Biochemist: Which surface of the target, a DUF874 family protein from Helicobacter pylori, does this minibinder cover?

Structural biologist: Its two helices lie along a long target helix and reach the neighbouring strands. All the structures and binding effects we discuss are computed, not measured.

Biochemist: The target sequence is TSLLLAACSAGDIDKQIELEQEKQKANKSGIELEQERQKTEQEKQKTSNIQKDLVKEQKDLVKEQKDLVKEQKDLVKEQKDLVKEQKDFIKETEQNCQENHNQFFIKKLGIKGGIAIEIEAECKTPKSTKTNQTPIQPKHLPNSKQPHS

The starting binder is GRARLLRRFFRHLRRTEDRLARTEALERRVERQLAKASPETMPEVRQLLSEVRPTIRFGKREIRQIRILIRIVRNI

In silico complex, binder last:
Amino acid sequence: TSLLLAACSAGDIDKQIELEQEKQKANKSGIELEQERQKTEQEKQKTSNIQKDLVKEQKDLVKEQKDLVKEQKDLVKEQKDLVKEQKDFIKETEQNCQENHNQFFIKKLGIKGGIAIEIEAECKTPKSTKTNQTPIQPKHLPNSKQPHS
Amino acid sequence: GRARLLRRFFRHLRRTEDRLARTEALERRVERQLAKASPETMPEVRQLLSEVRPTIRFGKREIRQIRILIRIVRNI
């Protein structure tokens, strides 16, 4: 009985060792699979964080672009107001020139780019603009002393 | 009279110079935005830059023009 029991016991011990080795291999594979899952989850989180950062940067760039567009619109509006005032100044300059018996010449006038005004002008003033300040006579103007300048 | 007109011309000159300086600063900001623009937003930023630059040239012409008018009124 002991030889038969010893033979069965030796075979049973060998099978227990093989079974334990197979369990250890399965446990190691399960640990490696979980480690792979954890690495995959960490990579997903890194990708998600990068995507969030890119979206935020894009939003910030779009907001700055809108601000720049608005500033340009405001500057163009101010430009239009200045153009209107400058047109008035051209007329007032012509008026002043003509009221002093001078000729106002516009050498170049045009609008470039739809909103620009370009002008060259002069007022031809007589050389003796001071000549007609005759000495003041009381009560009458001598016929020969009143200049027409 | 002439004194009032010249005061208005110099005020206009100062306003035009200030607008030009602000527009030149805007150009530099748009250029910085262009350097950071994504492919999706780059065309709009380039278009904005193409709109800003002519207004700079226009501002320089306005300054020249108002200075011409000032010279004319001074010499009348």

Binder Arg29 touches target Leu68 and pairs with Glu71, while binder Glu62's backbone hydrogen-bonds to target Gln86. With Arg29 to Tyr and Glu62 to Trp, is the complex more or less stable?

Structural biologist: Far less stable, by prediction, with no reliable placement of the binder. The lost charge pairing or tryptophan's bulk could be responsible.

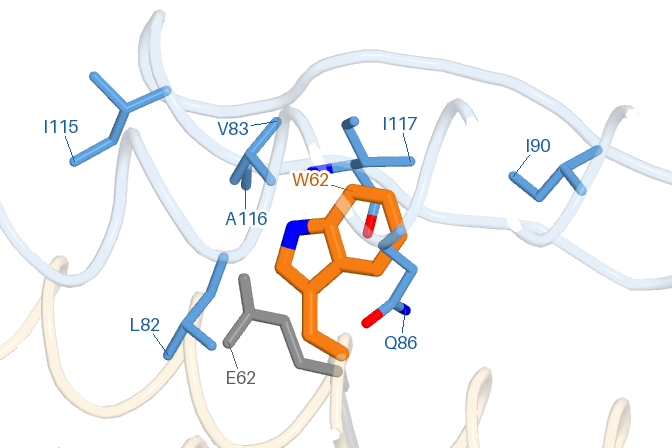
Glu62 to Trp, overlaid on the earlier pose near target Gln86 and Ile117, with the old side chain gray, the new orange and target residues blue. Each close-up shows one of several predicted models, with close polar atoms joined by dashes; some don't hold up in repeat predictions, and the text doesn't count them.

Biochemist: Binder Arg4, in the first helix, has no lasting contact. Does Arg4 to Lys make it stickier?

Structural biologist: No, about equally sticky in the prediction. Lysine keeps the charge and also stays free.

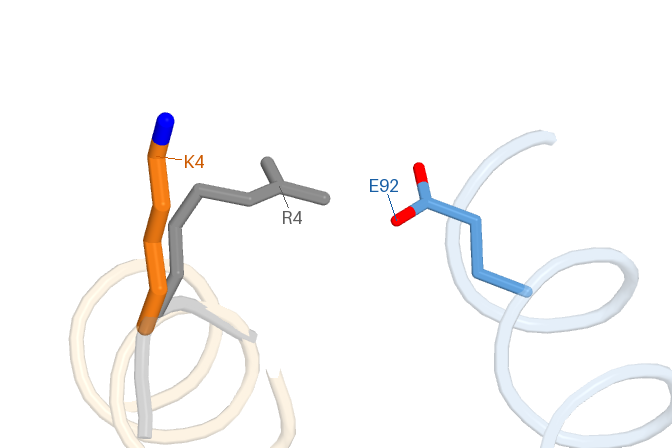
Arg4 to Lys, with target Glu92.

Biochemist: Binder His12 touches target Leu82 and Phe89 and hydrogen-bonds to Glu85 and Gln86. Thr55, in the second helix, grazes target Gln72, Val76 and Gln79. Is binding preserved, improved or reduced following His12 to Tyr and Thr55 to Arg?

Structural biologist: Predicted binding is sharply reduced. Arginine touches target Val76 and hydrogen-bonds to Gln79, but tyrosine loses Glu85, and binder Arg15 leaves target Leu82. Either larger side chain might fit poorly.

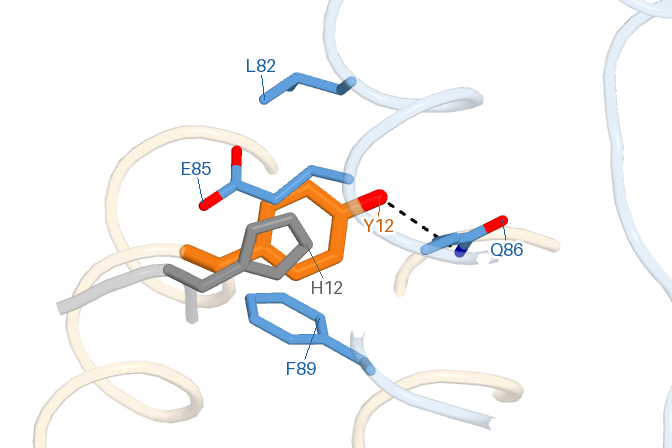
His12 to Tyr, with target Leu82, Glu85, Gln86 and Phe89.

Biochemist: Is changing that hydrogen-bonding His12 to Met, alone, bad news?

Structural biologist: Yes, predicted binding suffers badly. Methionine keeps histidine's neighbours without its hydrogen bonds, and binder Arg15 and Arg19 leave target Leu82. This partly polar site seems to need a compact polar ring.

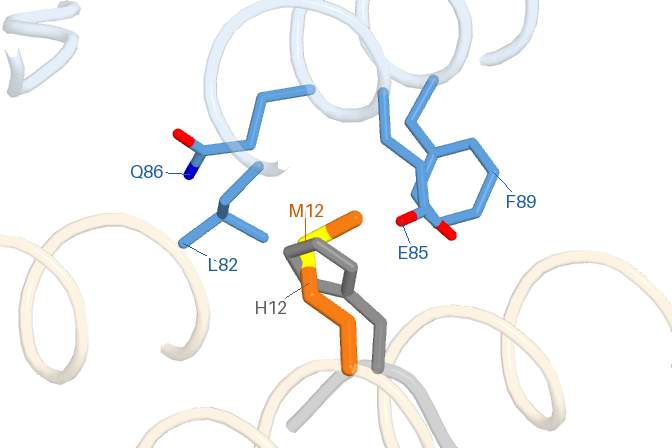
His12 to Met, with target Leu82, Glu85, Gln86 and Phe89.

Biochemist: Binder Arg8 touches target Phe89 and pairs with Glu92. Binder Phe58 sits among target Gln79, Val83 and strand residues Ile115 to Ile117. Is binding worse or better with Arg8 to Tyr and Phe58 to Glu?

Structural biologist: Far worse, as modelled, and the binder's position becomes uncertain. Losing a salt bridge or putting charge into a greasy patch could each explain it.

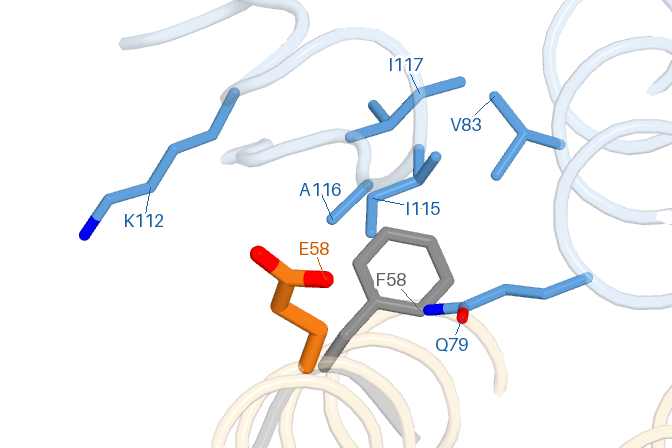
Phe58 to Glu, with target Val83, Ile115 and Ile117.

Biochemist: Binder Glu62 bonds to target Gln86 through its backbone, and the terminal Ile76 touches target Asn96, Cys97, Asn100 and Cys123. Would Glu62 to Asn with Ile76 to Asn make the complex more or less stable?

Structural biologist: More stable, by prediction, so this mutant replaces the starting design as the current lead. Asn62 adds hydrogen bonds to the target backbone at Ile115 and Ile117, and Asn76 bonds to target Asn96 and Asn102. Short amides, which both donate and accept hydrogen bonds, plausibly suit these sites, though I can't divide the credit.

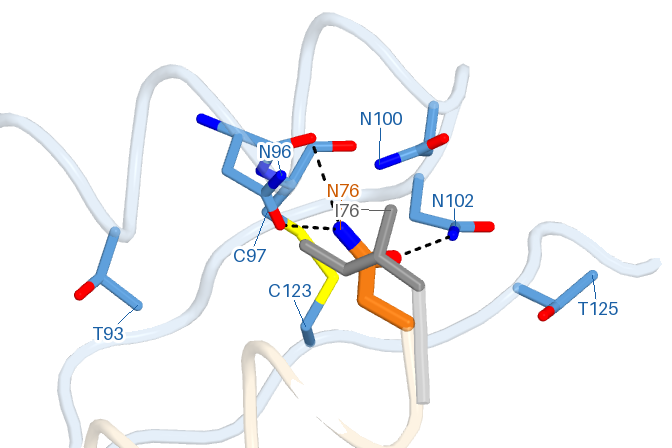
Ile76 to Asn, with target Asn96, Asn100 and Asn102.

Biochemist: Binder Thr41 only brushes target Gln65. Does Thr41 to Met make the current lead stickier?

Structural biologist: No, predicted stickiness is similar. Methionine reaches target Leu61 and Val62, perhaps too peripheral to matter.

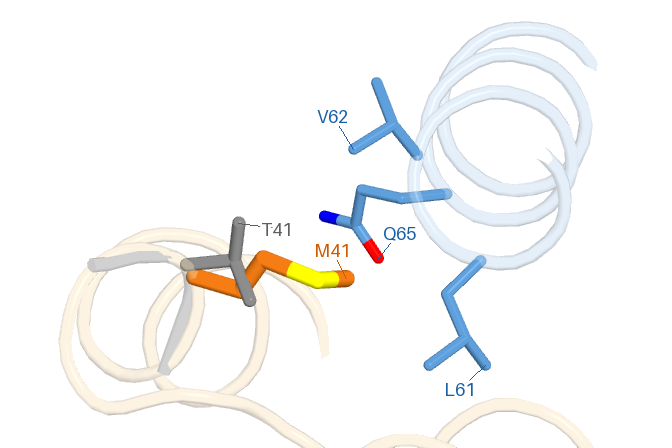
Thr41 to Met, with target Leu61, Val62 and Gln65.

Biochemist: Binder Thr55 now bonds to target Gln79 through its backbone. How does binding fare following Thr55 to Ser?

Structural biologist: It is predicted to be preserved. Serine also bonds to Gln79, so the methyl group looks dispensable.

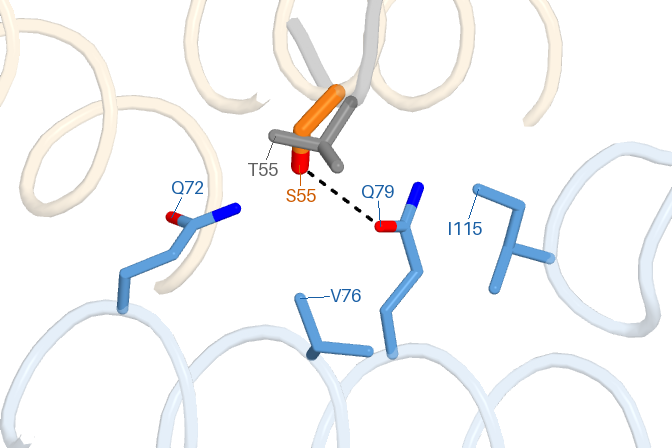
Thr55 to Ser, with target Gln72 and Gln79.

Biochemist: Binder Phe9 rests against target Phe89. Is Phe9 to Leu bad news?

Structural biologist: No, the prediction is neutral. Leucine holds that contact and binder Leu5 joins it, suggesting an aromatic ring isn't required.

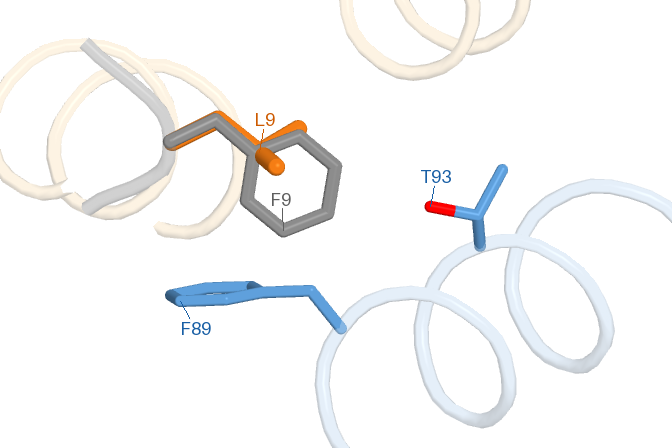
Phe9 to Leu, with target Phe89 and Thr93.

Biochemist: Binder Lys36 lies against target Leu61. Worse or better with Lys36 to Arg?

Structural biologist: Neither, as computed. Arginine, similarly long and positive, makes the same contact.

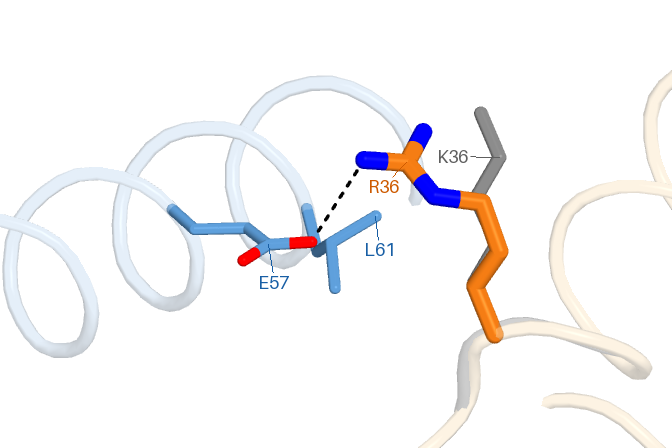
Lys36 to Arg, with target Glu57 and Leu61.

Biochemist: Binder Arg8 engages target Phe89 and Glu92, and binder Glu51's backbone bonds to target Gln72. What do Arg8 to Gln and Glu51 to Val do to the complex's stability?

Structural biologist: It is predicted to fall steeply. The binder shifts, and neither new residue holds the target. Both mutants lacking Arg8 fare badly, which hints that its salt bridge matters, but each carries another mutation.

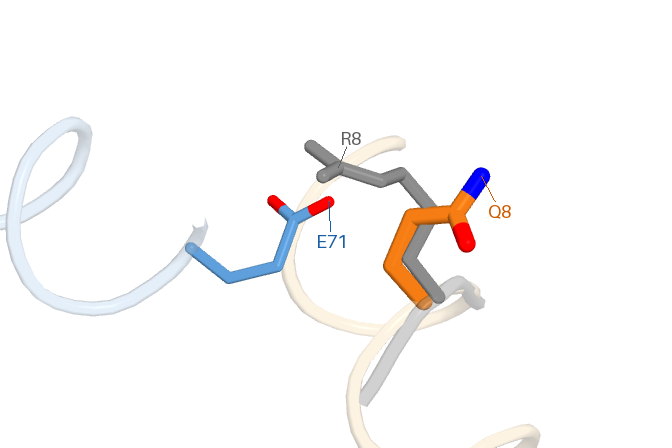
Arg8 to Gln near target Glu71, with the old binder overlaid on the new pose.

Biochemist: Binder Thr41 skims target Gln65, and Thr55 bonds to target Gln79. Are Thr41 to Met and Thr55 to Ser stickier together?

Structural biologist: No, predicted binding stays level with the current lead. Each makes the contacts it makes alone, with no sign of cooperation.

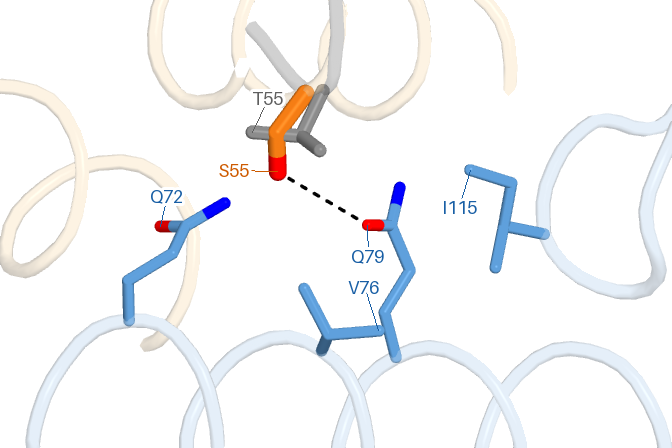
Thr55 to Ser, with target Val76 and Gln79.

Biochemist: Binder Ile66 now hardly reaches target Gln86 and Phe89. Does Ile66 to Leu preserve, improve or reduce binding?

Structural biologist: The model says it is preserved. Leucine settles against Gln86, but hydrocarbon beside an amide probably adds little.

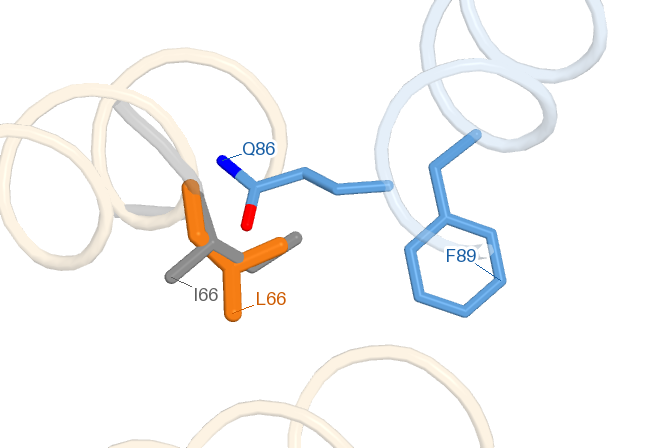
Ile66 to Leu near target Gln86 and Phe89, with the old binder overlaid on the new pose.

Biochemist: Binder Arg22 touches target Leu75 and pairs with Glu78, while binder Asn76 bonds to target Asn96 and Asn102. Is Arg22 to Tyr with Asn76 to Leu bad news?

Structural biologist: Yes, predicted binding suffers. Tyrosine keeps Leu75 and bonds to target Glu71, leaving Glu78 to binder Arg19. Leucine touches target Asn96, Cys97 and Cys123 without hydrogen bonds. That fits a polar preference at the binder's tip, though losing Arg22 may contribute.

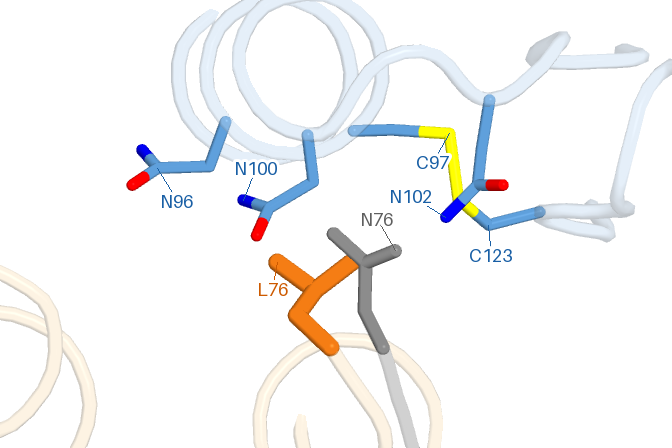
Asn76 to Leu, with target Asn96, Cys97, Asn102 and Cys123.

Biochemist: Binder Gln65 lies along target Ile117, Glu118 and Ile119, bonding to Ile119's backbone. Worse or better with Gln65 to Ala?

Structural biologist: Better, by prediction, and this mutant becomes the current lead. Alanine touches only Ile117, while binder Ile68 gains target Ile119. A small, helix-favoring residue may let the strand fit more snugly, outweighing the lost hydrogen bond.

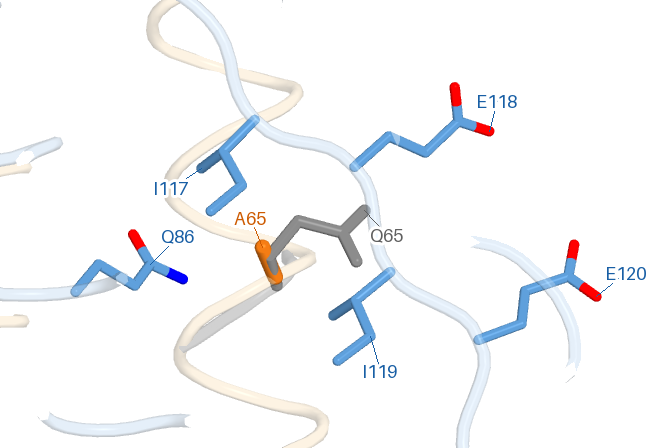
Gln65 to Ala, with target Ile117, Glu118 and Ile119.

Biochemist: Binder Phe9 meets target Phe89, and binder Ile68 meets target Ile119. Is the complex more or less stable with Phe9 to Leu and Ile68 to Leu?

Structural biologist: About equally stable, as modelled. Leu9 keeps Phe89, and Leu68 extends to target Glu120 and Ala121, but binder Asn62 and Ala65 stop packing against target Ile117. Gains and losses may cancel.

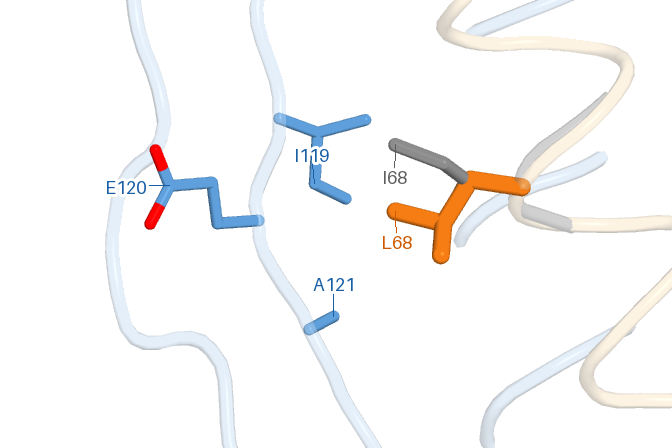
Ile68 to Leu, with target Ile119, Glu120 and Ala121.

Biochemist: Binder Gln33 bonds to target Leu61's backbone and touches Glu64 and Leu68, while binder Met42 has no regular partner. Do Gln33 to Leu and Met42 to Arg make it stickier?

Structural biologist: No, about equally sticky by prediction. Leucine contacts target Leu61, Gln65 and Leu68, apparently compensating for the hydrogen bond, and arginine stays unengaged.

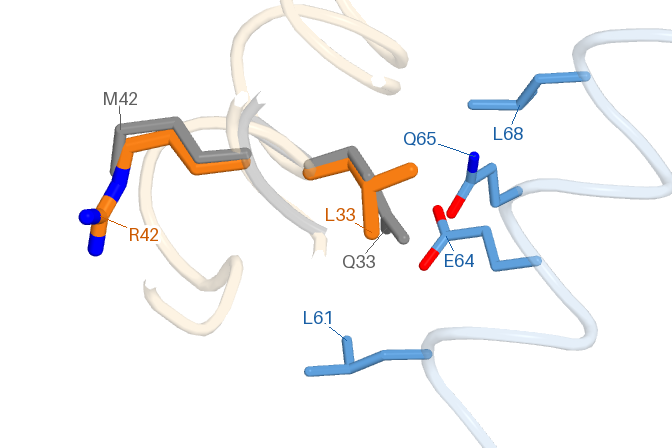
Gln33 to Leu and Met42 to Arg, with target Leu61, Gln65 and Leu68.

Biochemist: Binder Glu44 hydrogen-bonds to target Gln65. What becomes of binding following Glu44 to Gln?

Structural biologist: It is expected to be preserved. The bond disappears, so it probably contributes little.

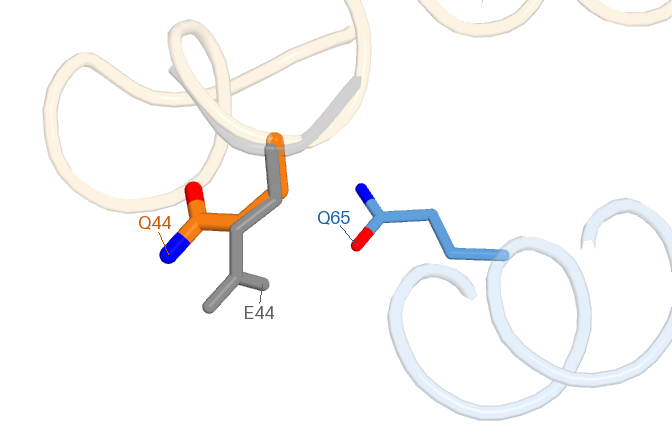
Glu44 to Gln, with target Gln65.

Biochemist: Binder Arg19 leans on target Glu78, Gln79 and Leu82. Is Arg19 to His bad news?

Structural biologist: No, neutral news in the prediction. Histidine keeps those neighbours and bonds to target Leu75's backbone, so arginine's charge seems unnecessary here.

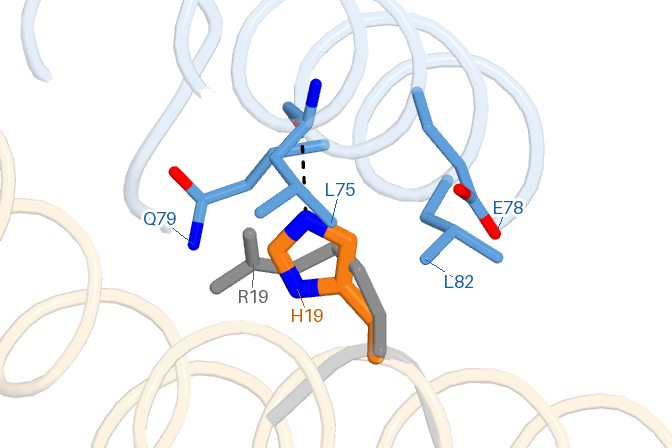
Arg19 to His, with target Leu75, Glu78, Gln79 and Leu82.

Biochemist: Which design comes out best overall?

Structural biologist: The current lead, carrying only Glu62 to Asn, Gln65 to Ala and Ile76 to Asn. It is predicted to bind far better than the start, with a confidently modelled interface.

Its sequence is GRARLLRRFFRHLRRTEDRLARTEALERRVERQLAKASPETMPEVRQLLSEVRPTIRFGKRNIRAIRILIRIVRNN

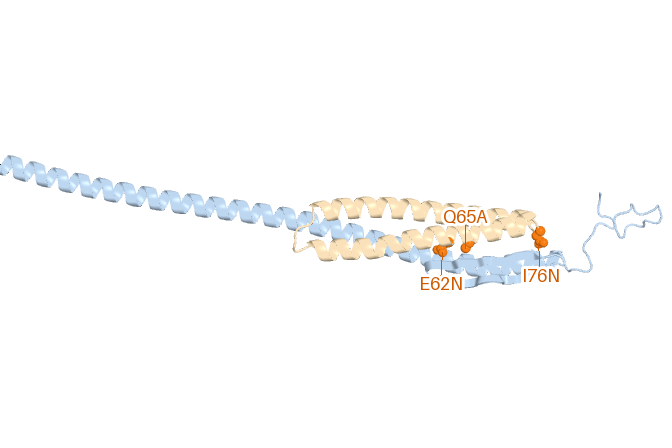
The final complex, with the target pale blue, the binder pale orange and the changed side chains as orange spheres.

Biochemist: So what does this target want from a binder?

Structural biologist: Along the target helix, the predictions favor hydrophobic cover, with binder Leu26 and Leu48 over target Leu68, and binder Leu69 and Phe9 (or leucine) over target Phe89. Binder Arg8, Arg15, Arg22 and Arg29 supply positive partners for target Glu92, Glu85, Glu78 and Glu71, though none is tested alone. Binder His12 appears to need both its shape and its hydrogen bonding.

At the target strands, they favor a hydrophobic residue at binder position 58, a short amide at 62 to meet the backbone, and a small side chain at 65. Another amide at 76 suits the target's cluster of asparagines.

Avoid methionine at binder position 12. On the weaker evidence of paired mutations, also avoid tyrosine there, removing the salt-bridging arginines, negative charge at 58, bulk at 62 and a greasy residue at 76. Extra contacts at the fringe bring no predicted gain.